# Design review: a nanobody against a HicA family toxin

The target was an addiction module toxin of the HicA family, the toxic partner in a bacterial toxin-antitoxin pair.

Target sequence: MPKLPKLSGSEVVKALERMGFHQARQRGSHVVMKKVLSQGAVGCVVPMHREVATGTLHGLLKQAAVSPEDFMANL

Starting nanobody (VHH): QLQLVESGGGLVQAGGSLRLSCTASGSDDAIGWFRQGPGKEREFVAYIVSSNGKIYYADSVKGRFTISRDNAKNTLYLQMNSLKSEDTAVYYCAALDPNLPIGDMVWGKGTRVTVSS

Co-folded model of the target and the binder:
């Protein structure tokens, strides 16, 4: 897997929006991101930190069914 | 749990129009329409994001179907124009319920649309 860069929560949200996710709601310091698919939906929770730990980023991309490669193409 | 009740299905001639309604019992993160034609997998038709009002359409219905929402009545509409035989399906209202796990959708029971030539 490619190394994910250090990103802010805001940068993660913007990249996911370019991939068709939307901000469903914000709960404190976290934003819930969701995307409707042809058969259902996927989503994840993005911590709105100045720097999202790379392990956290890998986890939320996995939850959202987004490959690191596709995510990096939308930075 | 959010509940969705569809109505407005029926028999219509090709080229005709039909409007579907869906009444929602509560709040959602997004709400829209899916359909399942005979012998086919269920497919996305259109939806509205509740936080910002953004609307998405499947390519197969763009220009013919219009999704809209009346927030005062908590009712979602699908105006279907220029109907074709391939639009024949059971149409489901579906929503992203904020009280369910991320990615889980709530589904109505469906309303049947039959397009005859």
């Amino acid at each position: 897997m490619p190394k994910l860069p250090k990103l802010s929560g805001s940068e993660v949200v913007k990249a996911l929006e370019r991939m068709g996710f939307h901000q469903a709601r914000q709960r404190g310091s976290h934003v819930v991101m969701k995307k409707v698919l042809s058969q259902g939906a996927v989503g994840c929770v993005v911590p709105m930190h100045r720097e999202v730990a790379t392990g956290t980023l890998h986890g939320l991309l996995k939850q959202a069914a987004v490959s690191p490669e596709d995510f990096m193409a939308n930075l | 749990q959010l509940q969705l009740v569809e109505s407005g299905g029926g028999l219509v001639q090709a080229g005709g129009s039909l409007r579907l309604s869906c009444t929602a019992s509560g709040s959602d993160d997004a709400i829209g329409w899916f359909r399942q034609g005979p012998g086919k997998e269920r497919e996305f038709v259109a939806y509205i994001v509740s936080s910002n009002g953004k609307i998405y359409y499947a390519d197969s219905v763009k220009g013919r179907f219009t999704i809209s929402r009346d927030n005062a009545k908590n009712t979602l509409y699908l105006q279907m124009n220029s109907l074709k035989s391939e639009d024949t399906a059971v149409y489901y209202c579906a929503a992203l319920d904020p009280n369910l796990p991320i990615g889980d959708m709530v589904w109505g029971k469906g309303t049947r649309v039959t397009v005859s030539s």

The site lay mainly on target strands spanning His22 to Arg27, Val32 to Val36 and Ala41 to Val45, together with the loop from Leu37 to Gly40. Numbering is sequential along each chain and follows no antibody scheme. Residues belong to the nanobody unless identified as the target's.

In the starting model, Asp29 formed salt bridges with target Arg25 and Lys34, Ile102 rested against the strands, and framework residues Phe34, Glu41, Arg42 and Phe44 met the target's loop. All structures and outcomes came from computational prediction, and none was measured. Each trial was compared with the baseline, the best design up to that point.

## Trial 1: Gly103 to Ala

Gly103 to Ala left predicted affinity essentially unchanged. Both residues only grazed target Ala41 and Val42, so the added methyl group apparently found little to engage. The starting design remained the baseline.

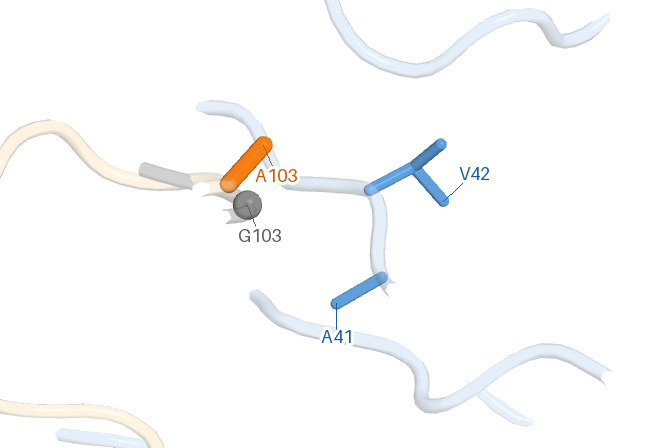
Gly103 to Ala near target Ala41 and Val42, with the old residue gray, the new one orange and target residues blue. These views use one predicted model apiece and draw its polar contacts as dashes; only those that persist from model to model count as bonds in the text.

## Trial 2: Asp28 to Thr, Val49 to Ile, Ser51 to His

These mutations were disfavored by the calculation and were not kept. Val49 had packed against target His22, Ser51 had hydrogen-bonded to the backbone of target Gln23, and Asp28 had lacked a steady partner. The variant could not be placed reliably on the target, leaving the cause unclear.

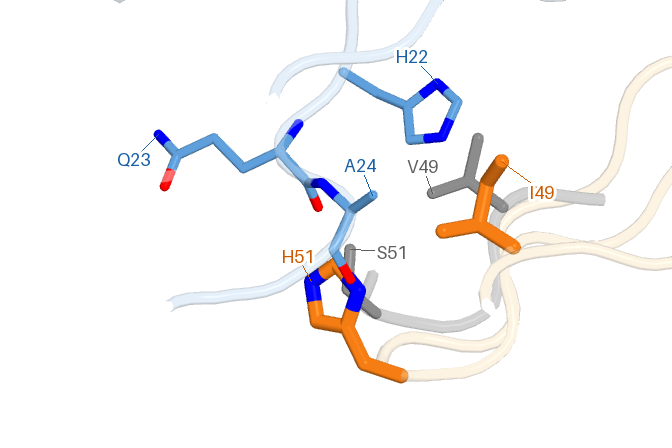
Ser51 to His and Val49 to Ile beside target His22, Gln23 and Ala24.

## Trial 3: Leu96 to Glu, Pro98 to Gln, Ile102 to Phe

This variant was expected to be a weaker binder and was dropped. Leu96 had leaned on target Lys34, Pro98 on target Arg25, and Ile102 on target Val32, Lys34, Gly43 and Cys44. No dependable binding geometry emerged. Added polarity at 96 and 98, or bulk at 102, may have spoiled that packing.

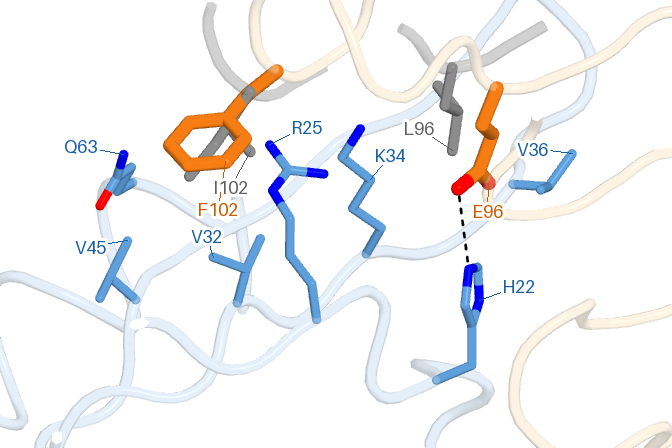
Ile102 to Phe and Leu96 to Glu with target residues including Val32, Lys34 and Val36.

## Trial 4: Ala30 to Ile, Val49 to Ile, Ser51 to His

Together these mutations were predicted to stabilize the complex, and all entered the baseline. Whereas Ala30 had only brushed target His22, Ile30 packed against target Val36, a natural hydrophobic pairing. Ile49 stayed on target His22, while His51 kept the hydrogen bond to the backbone of target Gln23 and added packing there.

Nearby, target His22 gained a hydrogen bond from Tyr47 and contact with Tyr56. Leu96 reached target Ala41, although Phe44 stopped packing on target Ser38. Trial 2 had shared the mutations at 49 and 51, which pointed toward Ile30 as the useful difference, but the variants also differed at 28.

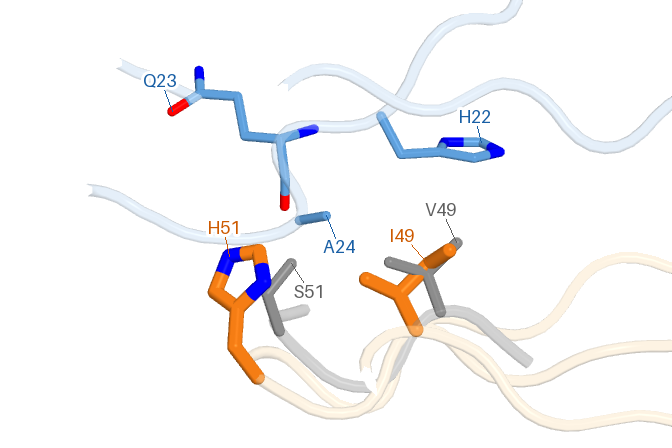
Ser51 to His and Val49 to Ile with target His22, Gln23 and Ala24.

## Trial 5: Ile30 to Gln, Tyr47 to Leu, Met105 to Asp

The calculation strongly disfavored this combination, so the baseline stood. The binding mode became uncertain. Gln30 brought polarity to a position facing target Val36, Leu47 lacked the ring and hydroxyl available to target His22, and Asp105 replaced a nonpolar contact with target Gly40 and Ala41. Any of these could have contributed.

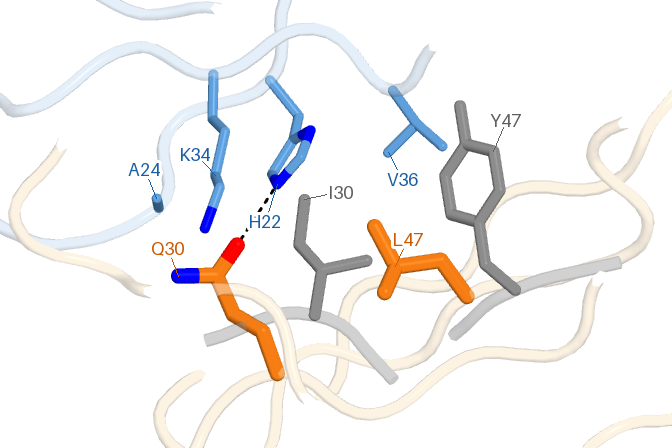
Ile30 to Gln and Tyr47 to Leu near target His22, Ala24, Lys34 and Val36.

## Trial 6: Asp28 to Thr, Lys54 to Arg, Ile102 to Pro

This set was expected to enhance affinity greatly and was carried forward whole. Pro102 covered the same target residues as isoleucine: Val32, Lys34, Gly43 and Cys44. Thr28 came into light contact with target Arg25, against which Asp29 now also packed, while position 54 remained without a steady partner. Proline restricts the backbone and may have held the loop in a suitable shape, but this trial alone could not apportion the gain.

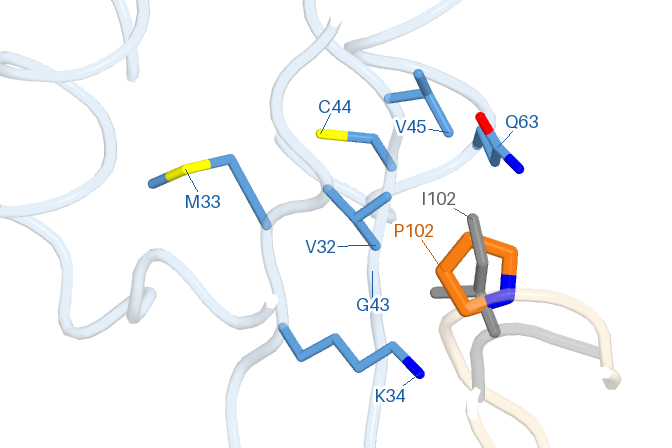
Ile102 to Pro with target residues including Val32, Lys34, Gly43 and Cys44.

## Trial 7: Asp29 to Trp

Asp29 to Trp was predicted to destabilize the complex severely and was rejected. Aspartate had nestled against target Ala24, Arg25 and Lys34, forming salt bridges with the basic side chains. A bulky, neutral indole cannot supply that charge pairing, which probably explained why the model found no convincing placement.

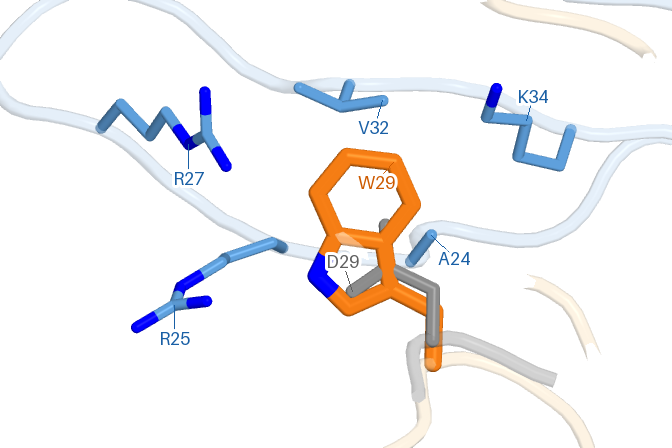
Asp29 to Trp with target residues including Ala24, Arg25 and Lys34.

## Trial 8: Pro98 to Tyr

Pro98 to Tyr was expected to reduce affinity sharply and was not retained. Both residues packed on target Arg25, but the backbone hydrogen bond from position 98 moved from target Arg27 to Arg25, and Asp97 gained one to target Lys34. The shifted bonds suggested that the loop had settled into a less suitable arrangement.

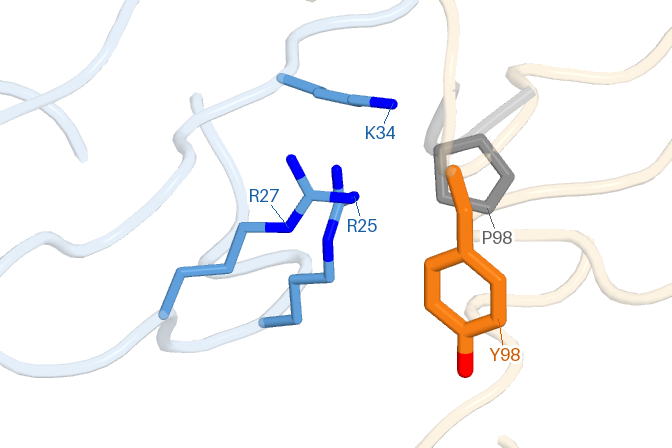
Pro98 to Tyr beside target Arg25, Arg27 and Lys34.

## Trial 9: Ile30 to Phe

With Ile30 to Phe, the nanobody was expected to be a much weaker binder, and isoleucine stayed. The packing on target Val36 gave way to an unresolved binding mode. Hydrophobicity alone seemed insufficient, perhaps because the broad aromatic ring did not fit.

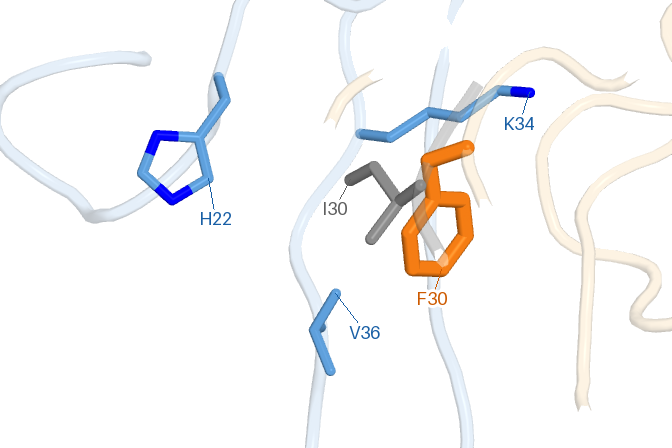
Ile30 to Phe near target His22, Lys34 and Val36.

## Trial 10: Pro102 to Ile

Reverting Pro102 to Ile was disfavored by the calculation, so proline remained. Isoleucine kept contact with target Lys34, Gly43 and Cys44 but lost target Val32. Farther away, Phe34 shifted from target Gln39 and Gly40 to Ser38, and Phe44 lost its backbone hydrogen bond with target Ser38. This isolated a benefit of proline, possibly in seating the whole nanobody.

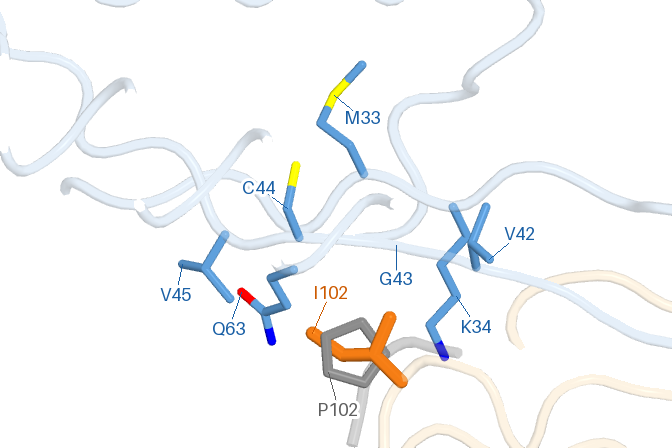
Pro102 to Ile with target residues including Lys34, Gly43 and Cys44.

## Trial 11: Ile30 to Ala, His51 to Ser, Pro102 to Val

These mutations were predicted to destabilize the complex markedly and were discarded. They shortened the side chains that had met target Val36 (Ile30) and target Gln23 and Ala24 (His51), and removed the proline ring from the target's strands. Without a trustworthy model of the complex, their effects could not be separated.

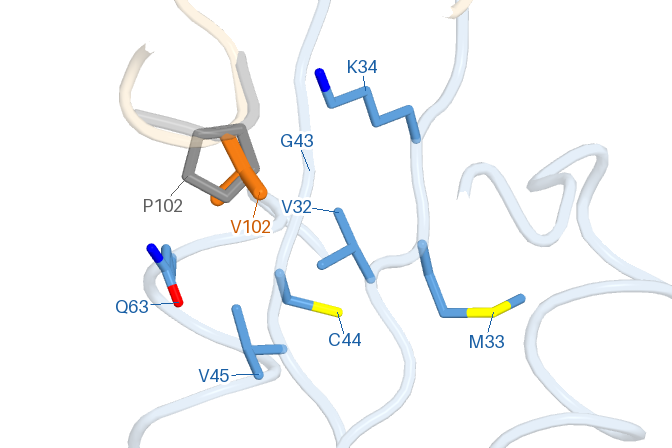
Pro102 to Val with target residues including Val32, Lys34 and Cys44.

## Trial 12: His51 to Ser, Arg54 to Lys, Pro102 to Ile

Restoring these starting residues was expected to reduce affinity substantially, and the baseline held. Ser51 kept the bond to the backbone of target Gln23 but lost target Ala24. Ile102 matched proline's contacts, and position 54 still had no steady ones. Elsewhere, Phe34 left target Gly40 and Pro98 lost its bond to target Arg27. The penalty exceeded that of Pro102 to Ile alone, suggesting a contribution from His51, Arg54 or both.

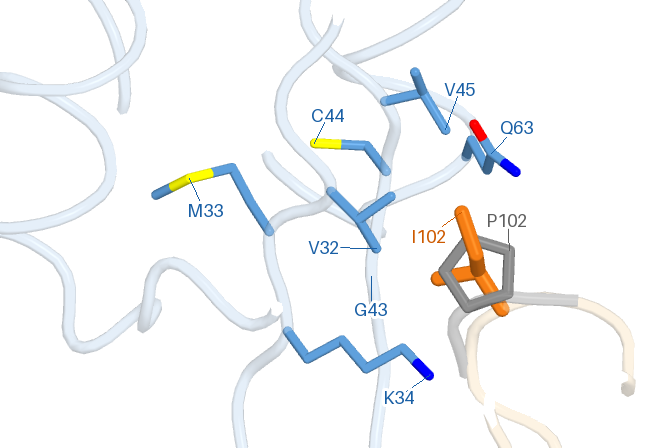
Pro102 to Ile with target residues including Val32, Lys34 and Gly43.

## Trial 13: Asp29 to Asn

Asp29 to Asn was heavily disfavored by the calculation and was set aside. Asparagine is about the size of aspartate but neutral, and even this small change left the nanobody's position uncertain. Together with the tryptophan result, it implied that charge pairing with target Arg25 and Lys34 was central.

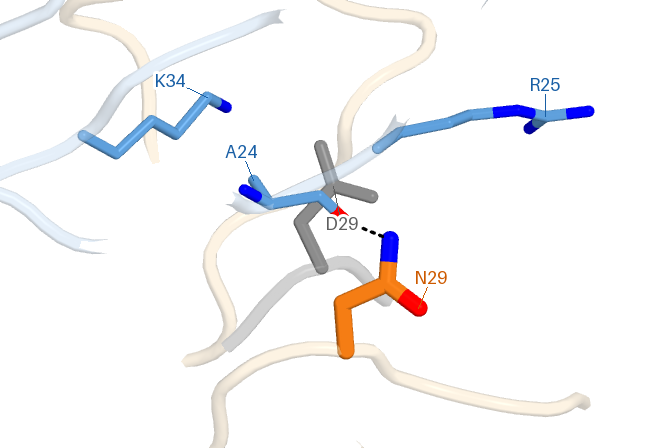
Asp29 to Asn beside target Ala24, Arg25 and Lys34.

## Trial 14: Ile30 to Ala

Ile30 to Ala was expected to give a far weaker binder and was not adopted. No reliable complex was modelled, and a methyl group was probably too short to reach target Val36. The starting design had managed with alanine, but this single reversion showed how much the baseline relied on isoleucine.

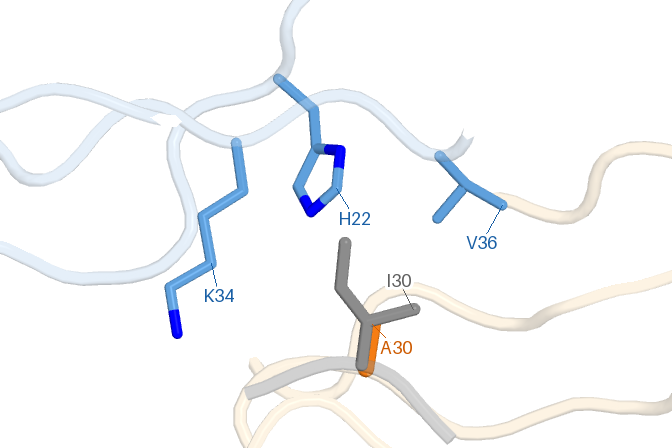
Ile30 to Ala near target His22, Lys34 and Val36.

## Trial 15: Pro102 to Val

Pro102 to Val was predicted to destabilize the complex greatly, leaving the baseline unchanged. Valine retained target Lys34 and Gly43 and reached target Gln63, but gave up target Val32 and Cys44. The backbone bond of Pro98 switched from target Arg27 to Arg25, and Phe34 lost target Gly40. Since valine resembles proline in size, the ring's shape or rigidity probably mattered.

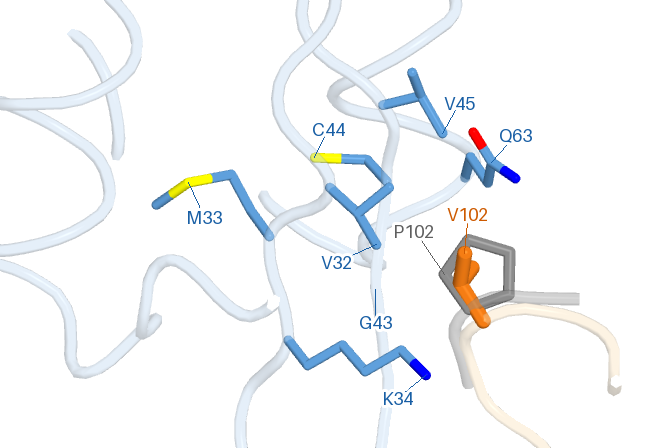
Pro102 to Val with target residues including Val32, Cys44 and Gln63.

## Trial 16: Thr28 to Asp

Thr28 to Asp was expected to reduce affinity, so threonine was kept. Either residue only skimmed target Arg25, and aspartate formed no salt bridge with it. Pro102 lost its packing on target Lys34, but the local contacts offered no clear explanation.

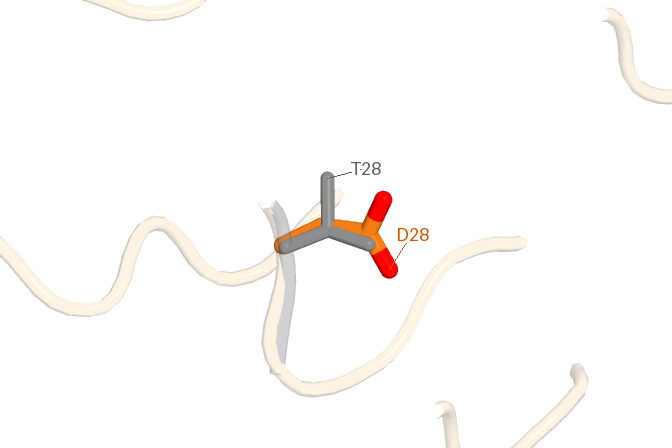
Thr28 to Asp, with no target residue close enough to be drawn.

## Trial 17: His51 to Ser, Pro98 to Glu, Asn99 to Asp

This combination was strongly disfavored by the calculation and went no further. Glu98 gained a salt bridge with target Arg25 and kept the backbone bond to target Arg27, which position 99 still only grazed. However, packing was lost between position 51 and target Ala24, Asp29 and target Arg25, and Pro102 and target Lys34. Those losses, or greater loop flexibility, may have outweighed the new charge pair.

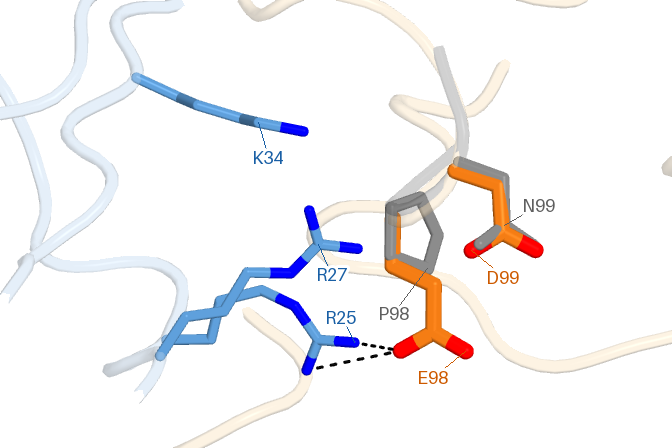
Pro98 to Glu and Asn99 to Asp beside target Arg25, Arg27 and Lys34.

## Trial 18: Ile30 to Leu, Tyr47 to Phe, Pro102 to Ala

A much weaker binder was expected from these mutations, and none was kept. Leucine altered the branching next to target Val36, phenylalanine removed the hydroxyl that could bond to target His22, and alanine offered less surface and rigidity at 102. The predicted arrangement was too uncertain to show which mattered most.

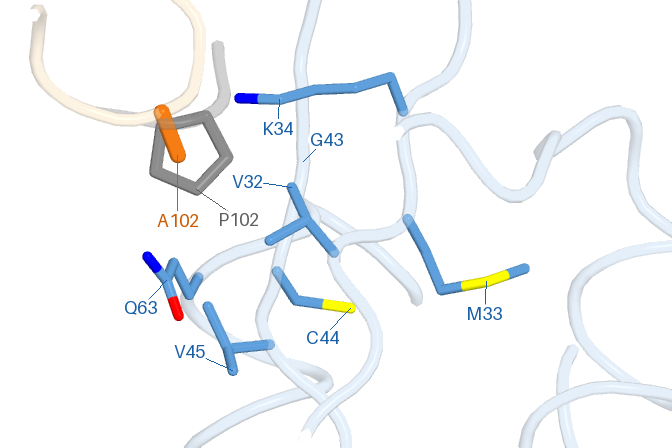
Pro102 to Ala with target residues including Val32, Lys34 and Cys44.

## Trial 19: Gly53 to Ser

Gly53 to Ser was favored by the calculation and joined the baseline. Neither residue touched the target consistently, so contacts did not explain the gain. Serine may have steadied the loop carrying His51.

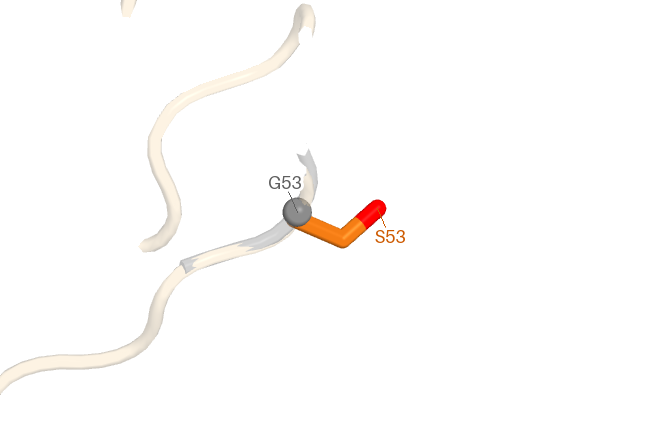
Gly53 to Ser, with no target residue close enough to be drawn.

## The final design

The best design came from trial 19 and was expected to be a far stronger binder than the start. It carried Asp28 to Thr, Ala30 to Ile, Val49 to Ile, Ser51 to His, Gly53 to Ser, Lys54 to Arg and Ile102 to Pro, and its interface was predicted with confidence.

Final sequence: QLQLVESGGGLVQAGGSLRLSCTASGSTDIIGWFRQGPGKEREFVAYIISHNSRIYYADSVKGRFTISRDNAKNTLYLQMNSLKSEDTAVYYCAALDPNLPPGDMVWGKGTRVTVSS

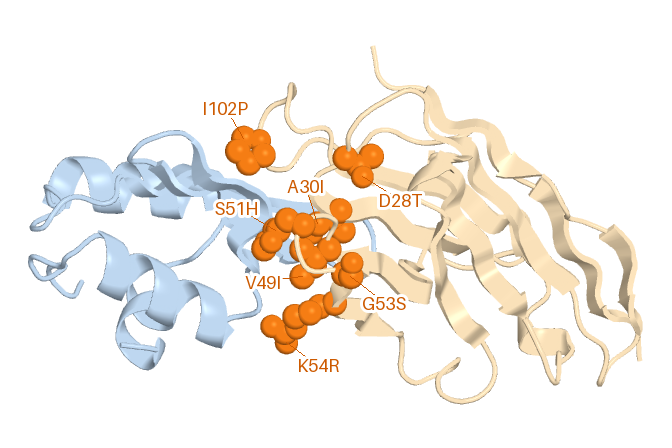
The final complex, with the target pale blue, the nanobody pale orange and side chains that differ from the start as orange spheres.

## What this target wants from a binder

The predictions most clearly favored a negatively charged Asp29 against target Arg25 and Lys34, a branched, nonpolar Ile30 on target Val36, and rigid prolines at 98 and 102. Pro98 met target Arg25 and Arg27, while Pro102 covered target Val32, Lys34, Gly43 and Cys44. The small polar residues Thr28 and Ser53 were also favored, despite little or no direct contact.

The preferred model gathered Tyr47, Ile49 and Tyr56 around target His22, set His51 by target Gln23 and Ala24, and held the target's loop with Phe34, Glu41, Arg42, Phe44 and Met105. None of these positions was tested alone, nor was Arg54.

The calculations argued against neutralizing Asp29, putting alanine or phenylalanine at 30, or replacing either proline. Although the site carried positive charge, every variant with an added acidic residue was disfavored, albeit usually alongside other mutations. They favored a well-placed charge supported by closely fitting nonpolar side chains.